Q: The target is Immunity protein 8 from Deinococcus hopiensis, possibly a single domain of it.

Target sequence: MSSGWSAGTERLPHPYNYGVTYQAEIQSWNIFGDWREPEEYEPADQQDFNLILQFEVGFLGEVGNEVFSIHVASLRFLQRSLLESRVVPLVQSIIVEQWDFSQIRRAIEDHLSNQQYENWEQLQRRTRLIGRSEFD

Starting nanobody, numbered sequentially along the chain: QVQLQESGGGLVQAGGSLRLSCAASGSTSSINSQGWYRQAPGKEREQVAGIDSDGGTKYADSVKGRFTISRDNDTVYLQMNSLKPEDTAVYYCAAYVIRFFFYIDFGEYWGQGTQVTVSS

Predicted complex (target, then binder):
Amino acid sequence: MSSGWSAGTERLPHPYNYGVTYQAEIQSWNIFGDWREPEEYEPADQQDFNLILQFEVGFLGEVGNEVFSIHVASLRFLQRSLLESRVVPLVQSIIVEQWDFSQIRRAIEDHLSNQQYENWEQLQRRTRLIGRSEFD
Amino acid sequence: QVQLQESGGGLVQAGGSLRLSCAASGSTSSINSQGWYRQAPGKEREQVAGIDSDGGTKYADSVKGRFTISRDNDTVYLQMNSLKPEDTAVYYCAAYVIRFFFYIDFGEYWGQGTQVTVSS
């Protein structure tokens, strides 16, 4: 559907309508302020934490990437924050019961893989729904 | 803004001990985690020790068992025991700040560094 293809039907070529699409790829992961790989990271309390998870997004098989950051916080962290501040405006965040990098990674990857992309701007817009670009 | 000031560096003989201090001032309530880094001449800066918001600690393999990071209020310490000439470096304190109200904002702050020299 994103390519606009119809079986057996050909449209005249047009530079902006050629239907070339790209698949998103997350090329690396990093926890802000921690040198351990996210796969090896364990918060002191797996049910009470918050951190910034950074990831590089690009197109599969293509050169180039962009760093995005997402706030990952446990439900207990947010509950404690609400008791202290009464209101916590939450943006660009993933909320979990406990730290599980595999589940967090899959959620972010699924968000990006739900569509194909015609250009970099579409990838940026999709990723900005959940995270903050390094250029923001 | 967070300002960090290291102290406690100096010259010590191999096998000796030093205690570094890092005093934080300014908007310290937003600090999520803190750490110590070091840079020897001609080398890249490397991570030494870290302490997270819950008091969890982590250490580089090269210093495990010899160095201890701790925190008391707005001051972070690095106790360095059984020092070796290889520990000679400028040591830097770092603080990592996270804010998430209305937009994600995060950043890192660094001290000016304190020299540690271990003579053989």

A: The structures and binding effects discussed here are computed estimates, and none is an experimental measurement.

Q: The first design swaps the binder's CDR2 lysine, p.Lys58Tyr. Lys58 lies against target Asp34, Trp35 and Arg36, forming a salt bridge with Asp34. What happens?

A: The swap is predicted to stabilize the complex, so this becomes the current lead. Tyr58 rests on Arg36, while binder Arg45 and Gln47 gain contacts with target Trp35. Removing a positive charge beside Arg36 may outweigh losing the salt bridge.

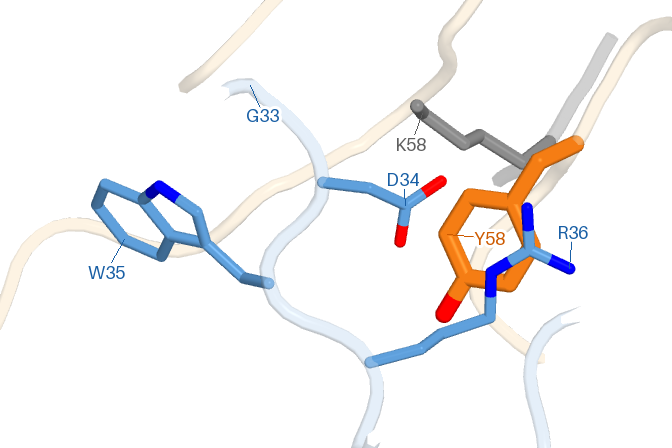
Binder swap p.Lys58Tyr beside Asp34, Trp35 and Arg36, with the old side chain gray, the new one orange and target residues blue. In every panel, a dashed line is a polar contact in that particular model; the description keeps to bonds found in a majority of the models.

Q: What about p.Ile98Glu with p.Ile104Val in CDR3? Ile98 sits on target Leu51 and Ile52, and Ile104 on Ser69, Gln92 and Arg132.

A: The pair is predicted to destabilize the complex severely, and no reliable binding position emerges. Pressing a charge against two hydrophobic residues is a plausible cause, though neither swap appears alone.

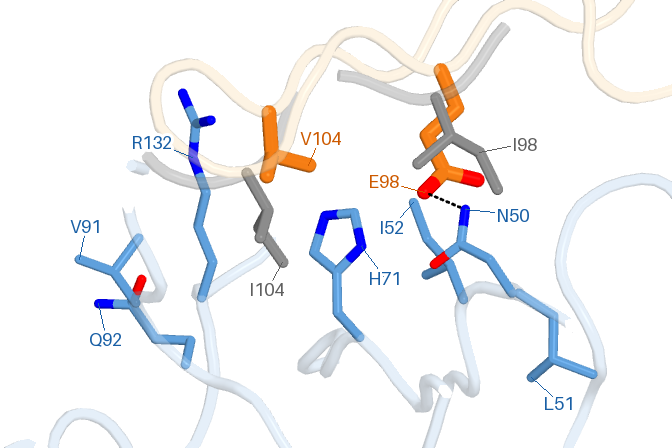
Swaps p.Ile98Glu and p.Ile104Val near target Leu51, Ile52, Gln92 and Arg132.

Q: Next come p.Ser53Glu, p.Val97Ile and p.Phe100Gly. Ser53 grazes target Asn50, Val97 grazes Phe32, and CDR3's Phe100 nestles among His71, Phe77, Val88 and Leu90.

A: These are predicted to destabilize the complex. The binder shifts, Glu53 and Ile97 remain marginal, and Gly100 makes only a backbone hydrogen bond to target His71. Losing the ring probably leaves a hydrophobic patch uncovered.

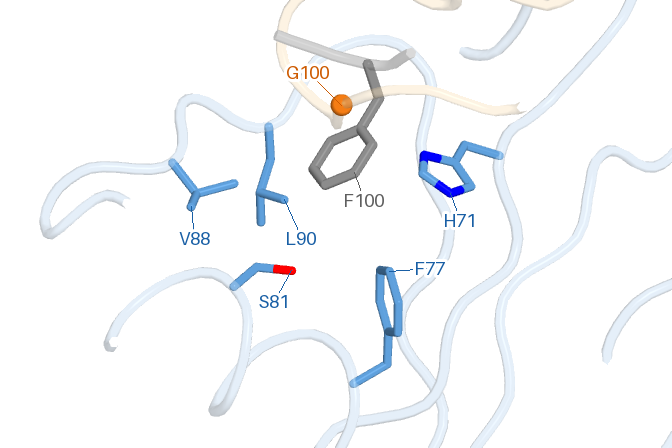
Swap p.Phe100Gly among target His71, Phe77, Val88 and Leu90.

Q: How do p.Tyr96Asn, p.Phe100His and p.Phe106Tyr fare in CDR3? Phe100 covers that same patch, Tyr96 lies on target Phe32 and Gly33, and Phe106 meets Phe32, Ile52 and Ser69.

A: They are predicted to destabilize the complex greatly, leaving its arrangement uncertain. All three add polarity at largely hydrophobic contacts, which may be the problem.

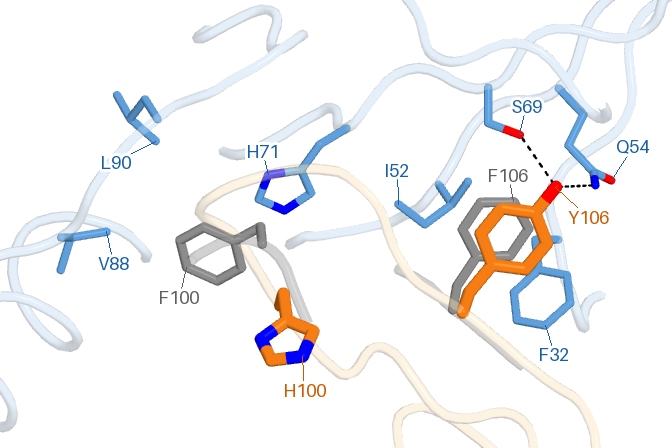
Swaps p.Phe106Tyr and p.Phe100His near target Phe32, Ile52, His71 and Val88.

Q: And p.Tyr58Phe, p.Tyr96Gly and p.Phe102Tyr? Tyr58 touches target Arg36, Tyr96 covers Phe32 and Gly33, and CDR3's Phe102 rests on Pro89, with a backbone hydrogen bond to it.

A: Again the prediction is strong destabilization, without a dependable placement. Stripping the ring from position 96 could matter, but the swaps cannot be separated.

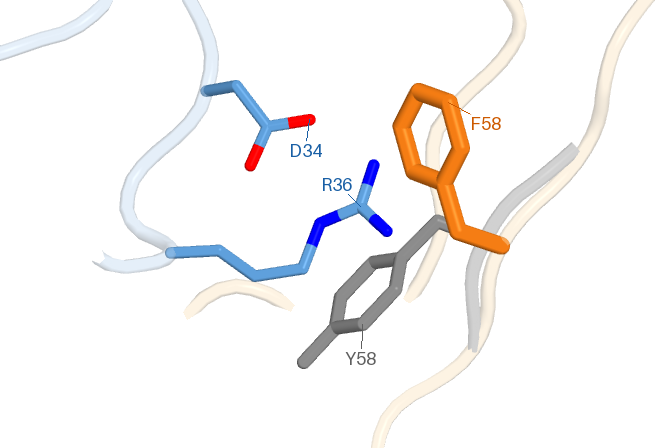
Swap p.Tyr58Phe beside target Asp34 and Arg36, with the variant overlaid on the earlier design's pose.

Q: Another design combines p.Asp52Arg and p.Asp54Glu in CDR2 with p.Glu108Arg in CDR3. Asp52 skims target Tyr41, Pro43 and Ala44, Asp54 hydrogen-bonds to the backbone of Asp45, and Glu108 leans on Phe32.

A: The trio is predicted to stabilize the complex and joins Tyr58 in the current lead. Arg52 forms a salt bridge with target Asp34, despite nearby Arg36, and both Arg52 and Glu54 hydrogen-bond to Tyr41. Arg108 hardly contacts Phe32. The longer CDR2 side chains seem to suit this acidic loop, though the credit is shared.

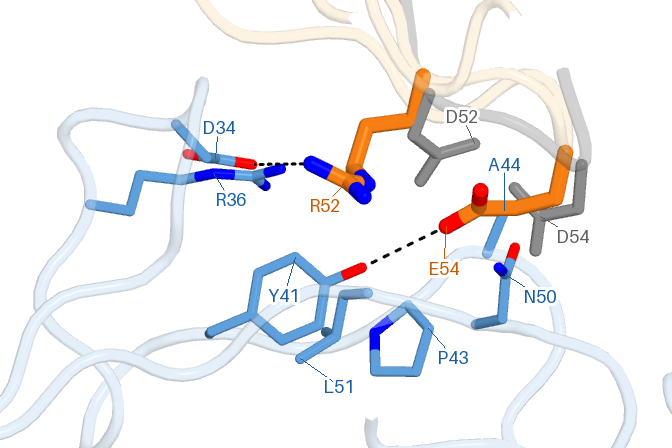
Swaps p.Asp52Arg and p.Asp54Glu near target Asp34, Arg36, Tyr41 and Ala44.

Q: What follows from p.Gly56Ser and p.Ile104Pro? CDR2's Gly56 brushes target Ala44. Ile104 contacts Ser69, Ile70, Gln92 and Arg132, its backbone hydrogen-bonding to the last two.

A: Stabilization is predicted, and both swaps carry forward. Ser56 settles on target Pro43, as does Glu54. Pro104 touches Val91 and keeps the backbone bond to Arg132. Both swaps restrict backbone motion, which may hold the loops in their binding shapes.

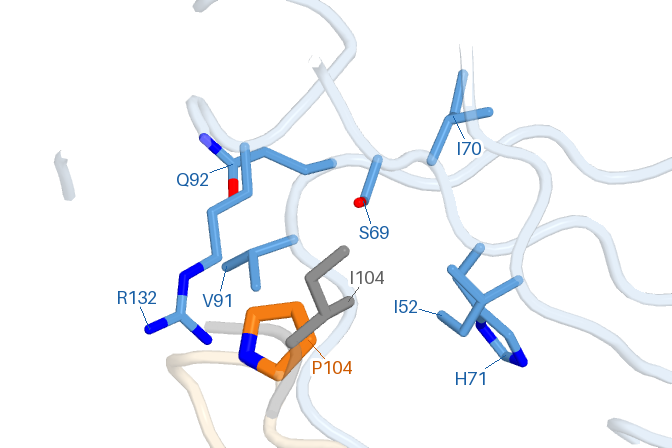
Swap p.Ile104Pro near target Ser69, Val91, Gln92 and Arg132.

Q: Consider p.Asn32Leu, p.Arg52Asn and p.Ile98Trp. The binder's CDR1 Asn32 hydrogen-bonds to target Asn50, Arg52 pairs with Asp34, and Ile98 lies on Leu51 and Ile52.

A: This design is predicted to destabilize the complex sharply. The binder moves, putting Leu32 on target Phe32, Asn52 on Trp35, and Trp98 across Asn50, Leu51, Ile52 and His71. The extra bulk apparently cannot replace the lost polar anchors, and may itself displace the binder.

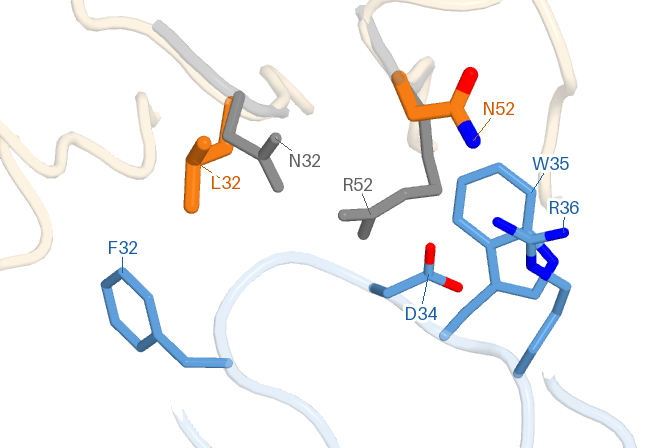
Swaps p.Arg52Asn and p.Asn32Leu near target Phe32, Asp34 and Trp35, with the old binder overlaid on the new pose.

Q: What does p.Tyr96His do alone, where the tyrosine covers target Phe32 and Gly33?

A: It is predicted to destabilize the complex substantially. His96 touches the same residues, but binder Asn32 loses its hydrogen bonds to target Asn50, and Gln47 leaves Trp35. The smaller ring may seat the binder differently here, though its own contacts explain little.

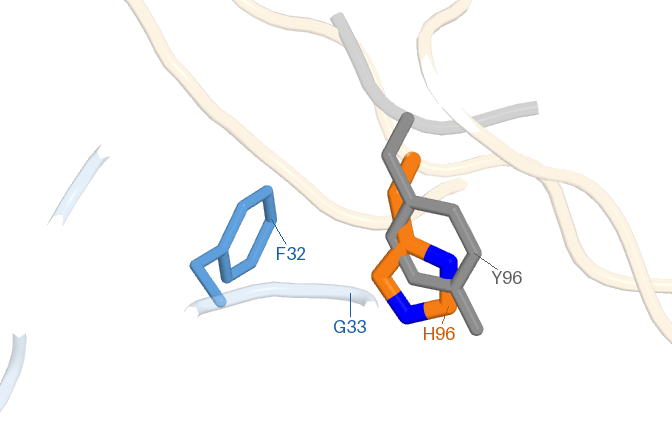
Swap p.Tyr96His against target Phe32 and Gly33.

Q: Then p.Gly55Ser with p.Ile98Val? CDR2's Gly55 just reaches target Ala44, while Ile98 rests on Leu51 and Ile52.

A: Destabilization is the predicted result. Ser55 finds no lasting partner, and Val98 touches target Phe32, Asn50, Leu51 and Ile52. Binder Asn32 and Glu54 each lose a hydrogen bond, so a small rearrangement may cost more than the added contacts return.

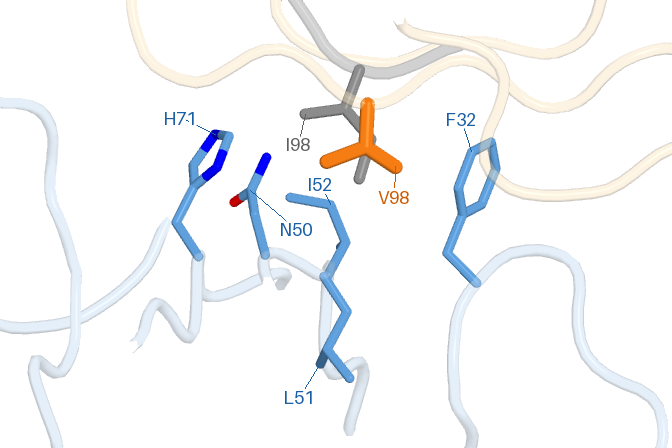
Swap p.Ile98Val near target Phe32, Asn50, Leu51 and Ile52.

Q: In CDR3, Phe102 lies on target Pro89 and Tyr103 on Arg132. What about p.Phe102Tyr and p.Tyr103Gln?

A: Together they are predicted to destabilize the complex markedly. Tyr102 still meets Pro89, but Gln103 has no consistent contact, and binder Asn32 lets go of target Asn50. An aromatic face probably suits the flat end of Arg132 better than a flexible amide does.

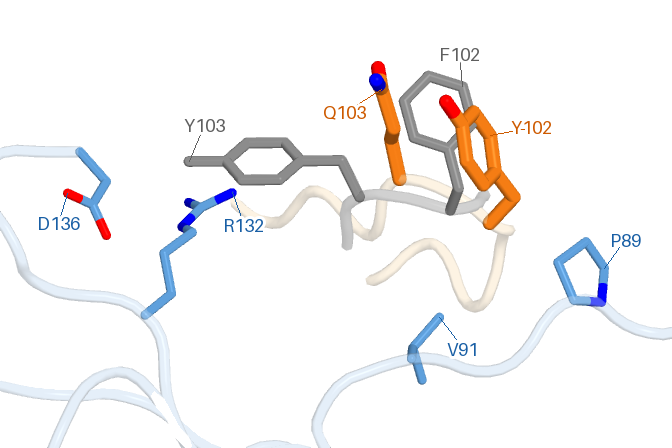
Swaps p.Phe102Tyr and p.Tyr103Gln near target Pro89, Val91 and Arg132.

Q: Now p.Tyr96His is paired with p.Gly107Ala. Tyr96 covers target Phe32 and Gly33, and CDR3's Gly107 only skims Phe32.

A: This pairing is predicted to stabilize the complex and becomes the current lead. Both positions keep their contacts, while Ile98 gains target Phe32 and Phe102 forms backbone hydrogen bonds with Pro89 and Val91. Since His96 alone fares badly, Ala107 makes the difference, perhaps by steadying CDR3. Whether it would help without His96 is unknown.

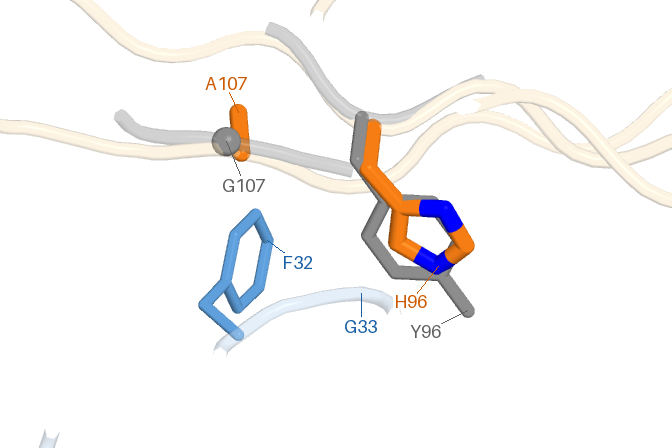
Swaps p.Tyr96His and p.Gly107Ala beside target Phe32 and Gly33.

Q: How about p.Pro104Gly? In the current lead, the proline touches target Ile52, Gln92 and Arg132, with a backbone bond to Arg132.

A: A large destabilization is predicted. Gly104 retains only that bond, and binder Asn32 and Glu54 lose hydrogen bonds elsewhere. Glycine likely sacrifices both packing and loop stiffness.

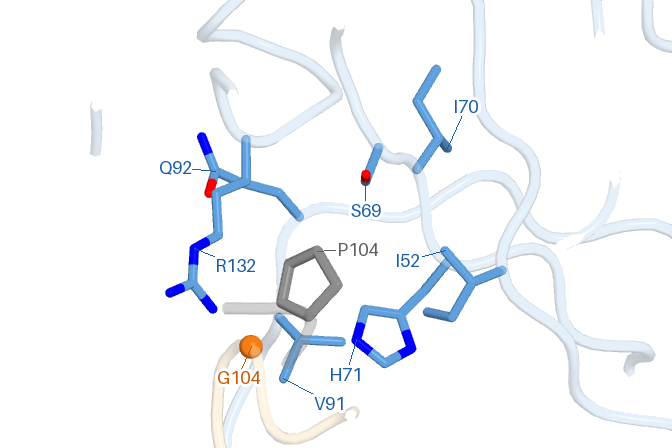
Swap p.Pro104Gly near target Ile52, Gln92 and Arg132.

Q: And p.Tyr58Gly, p.Arg99Ile and p.Phe106Leu? Tyr58 now spans target Asp34, Trp35 and Arg36, CDR3's Arg99 grazes Ile52, and Phe106 sits on Phe32 and Ile52.

A: The combination is predicted to destabilize the complex heavily. Gly58 scarcely reaches Trp35 and Ile99 has no regular partner, although Leu106 keeps both neighbors. Binder Phe100 also loses target Phe77 and Val88. Removing two rings may loosen both sides of the interface.

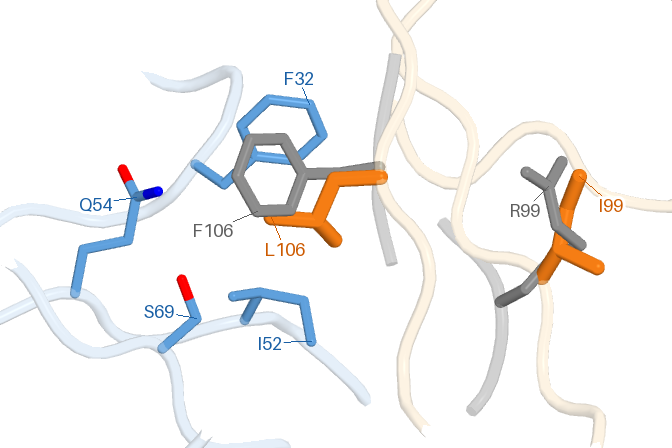
Swaps p.Phe106Leu and p.Arg99Ile near target Phe32, Ile52, Gln54 and Ser69.

Q: What does p.Phe106Tyr do by itself, at that contact with target Phe32 and Ile52?

A: It is predicted to destabilize the complex considerably. Tyr106 keeps both contacts and adds Ser69, but binder Phe101 loses target Ser85 and Phe102 separates from Pro89. Accommodating the hydroxyl may pull CDR3 out of position.

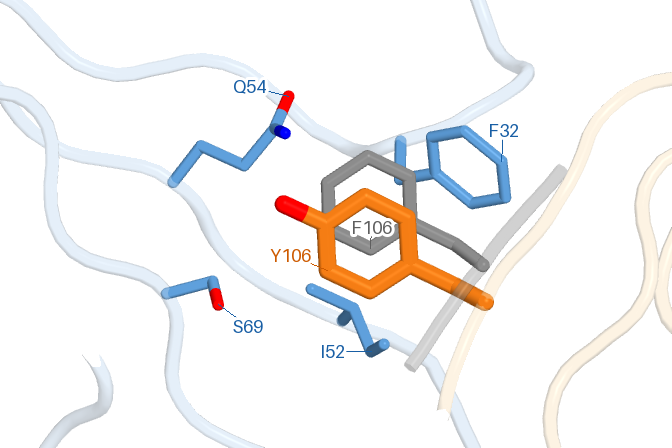
Swap p.Phe106Tyr near target Phe32, Ile52 and Ser69.

Q: Which design is best overall?

A: The current lead, carrying p.Asp52Arg, p.Asp54Glu, p.Gly56Ser, p.Lys58Tyr, p.Tyr96His, p.Ile104Pro, p.Gly107Ala and p.Glu108Arg. It is predicted to form a far more stable complex than the start, with a confidently modelled interface.

Final sequence: QVQLQESGGGLVQAGGSLRLSCAASGSTSSINSQGWYRQAPGKEREQVAGIRSEGSTYYADSVKGRFTISRDNDTVYLQMNSLKPEDTAVYYCAAHVIRFFFYPDFARYWGQGTQVTVSS

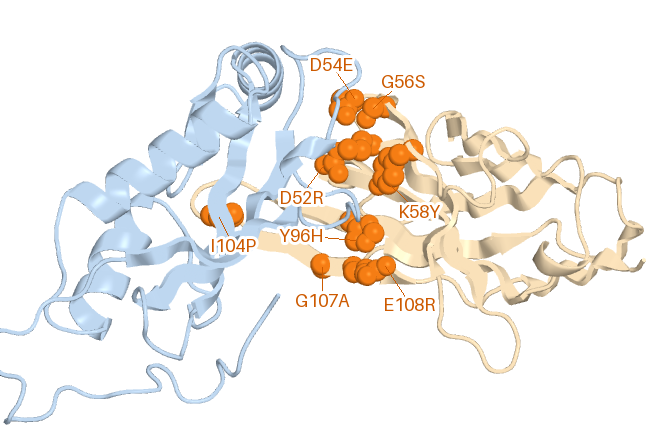
The whole final complex, with the target pale blue, the binder pale orange and side chains that differ from the start as orange spheres.

Q: What does this target want from a binder?

A: The predictions favor a firm, largely hydrophobic CDR3. Ile98 and Phe106 cover target Phe32 and Ile52, Phe100 meets His71, Phe77 and Val88, and Phe101 and Phe102 lie on Pro89. Aromatic Tyr103, rigid Pro104 and salt-bridging Asp105 surround target Arg132. His96 is favored only alongside Ala107.

Elsewhere, they favor complementary polar groups: binder Asn32 bonding to target Asn50, Arg52 pairing with Asp34, and Glu54 bonding to Tyr41, supported by Ser56 on Pro43 and Tyr58 over Asp34, Trp35 and Arg36.

The clearest things to avoid are glycine at binder position 104, tyrosine at 106 and histidine at 96 without Ala107. Replacing Ile98 or removing the rings at 58, 100 or 103 also looks unfavorable, though that evidence comes only from combined swaps.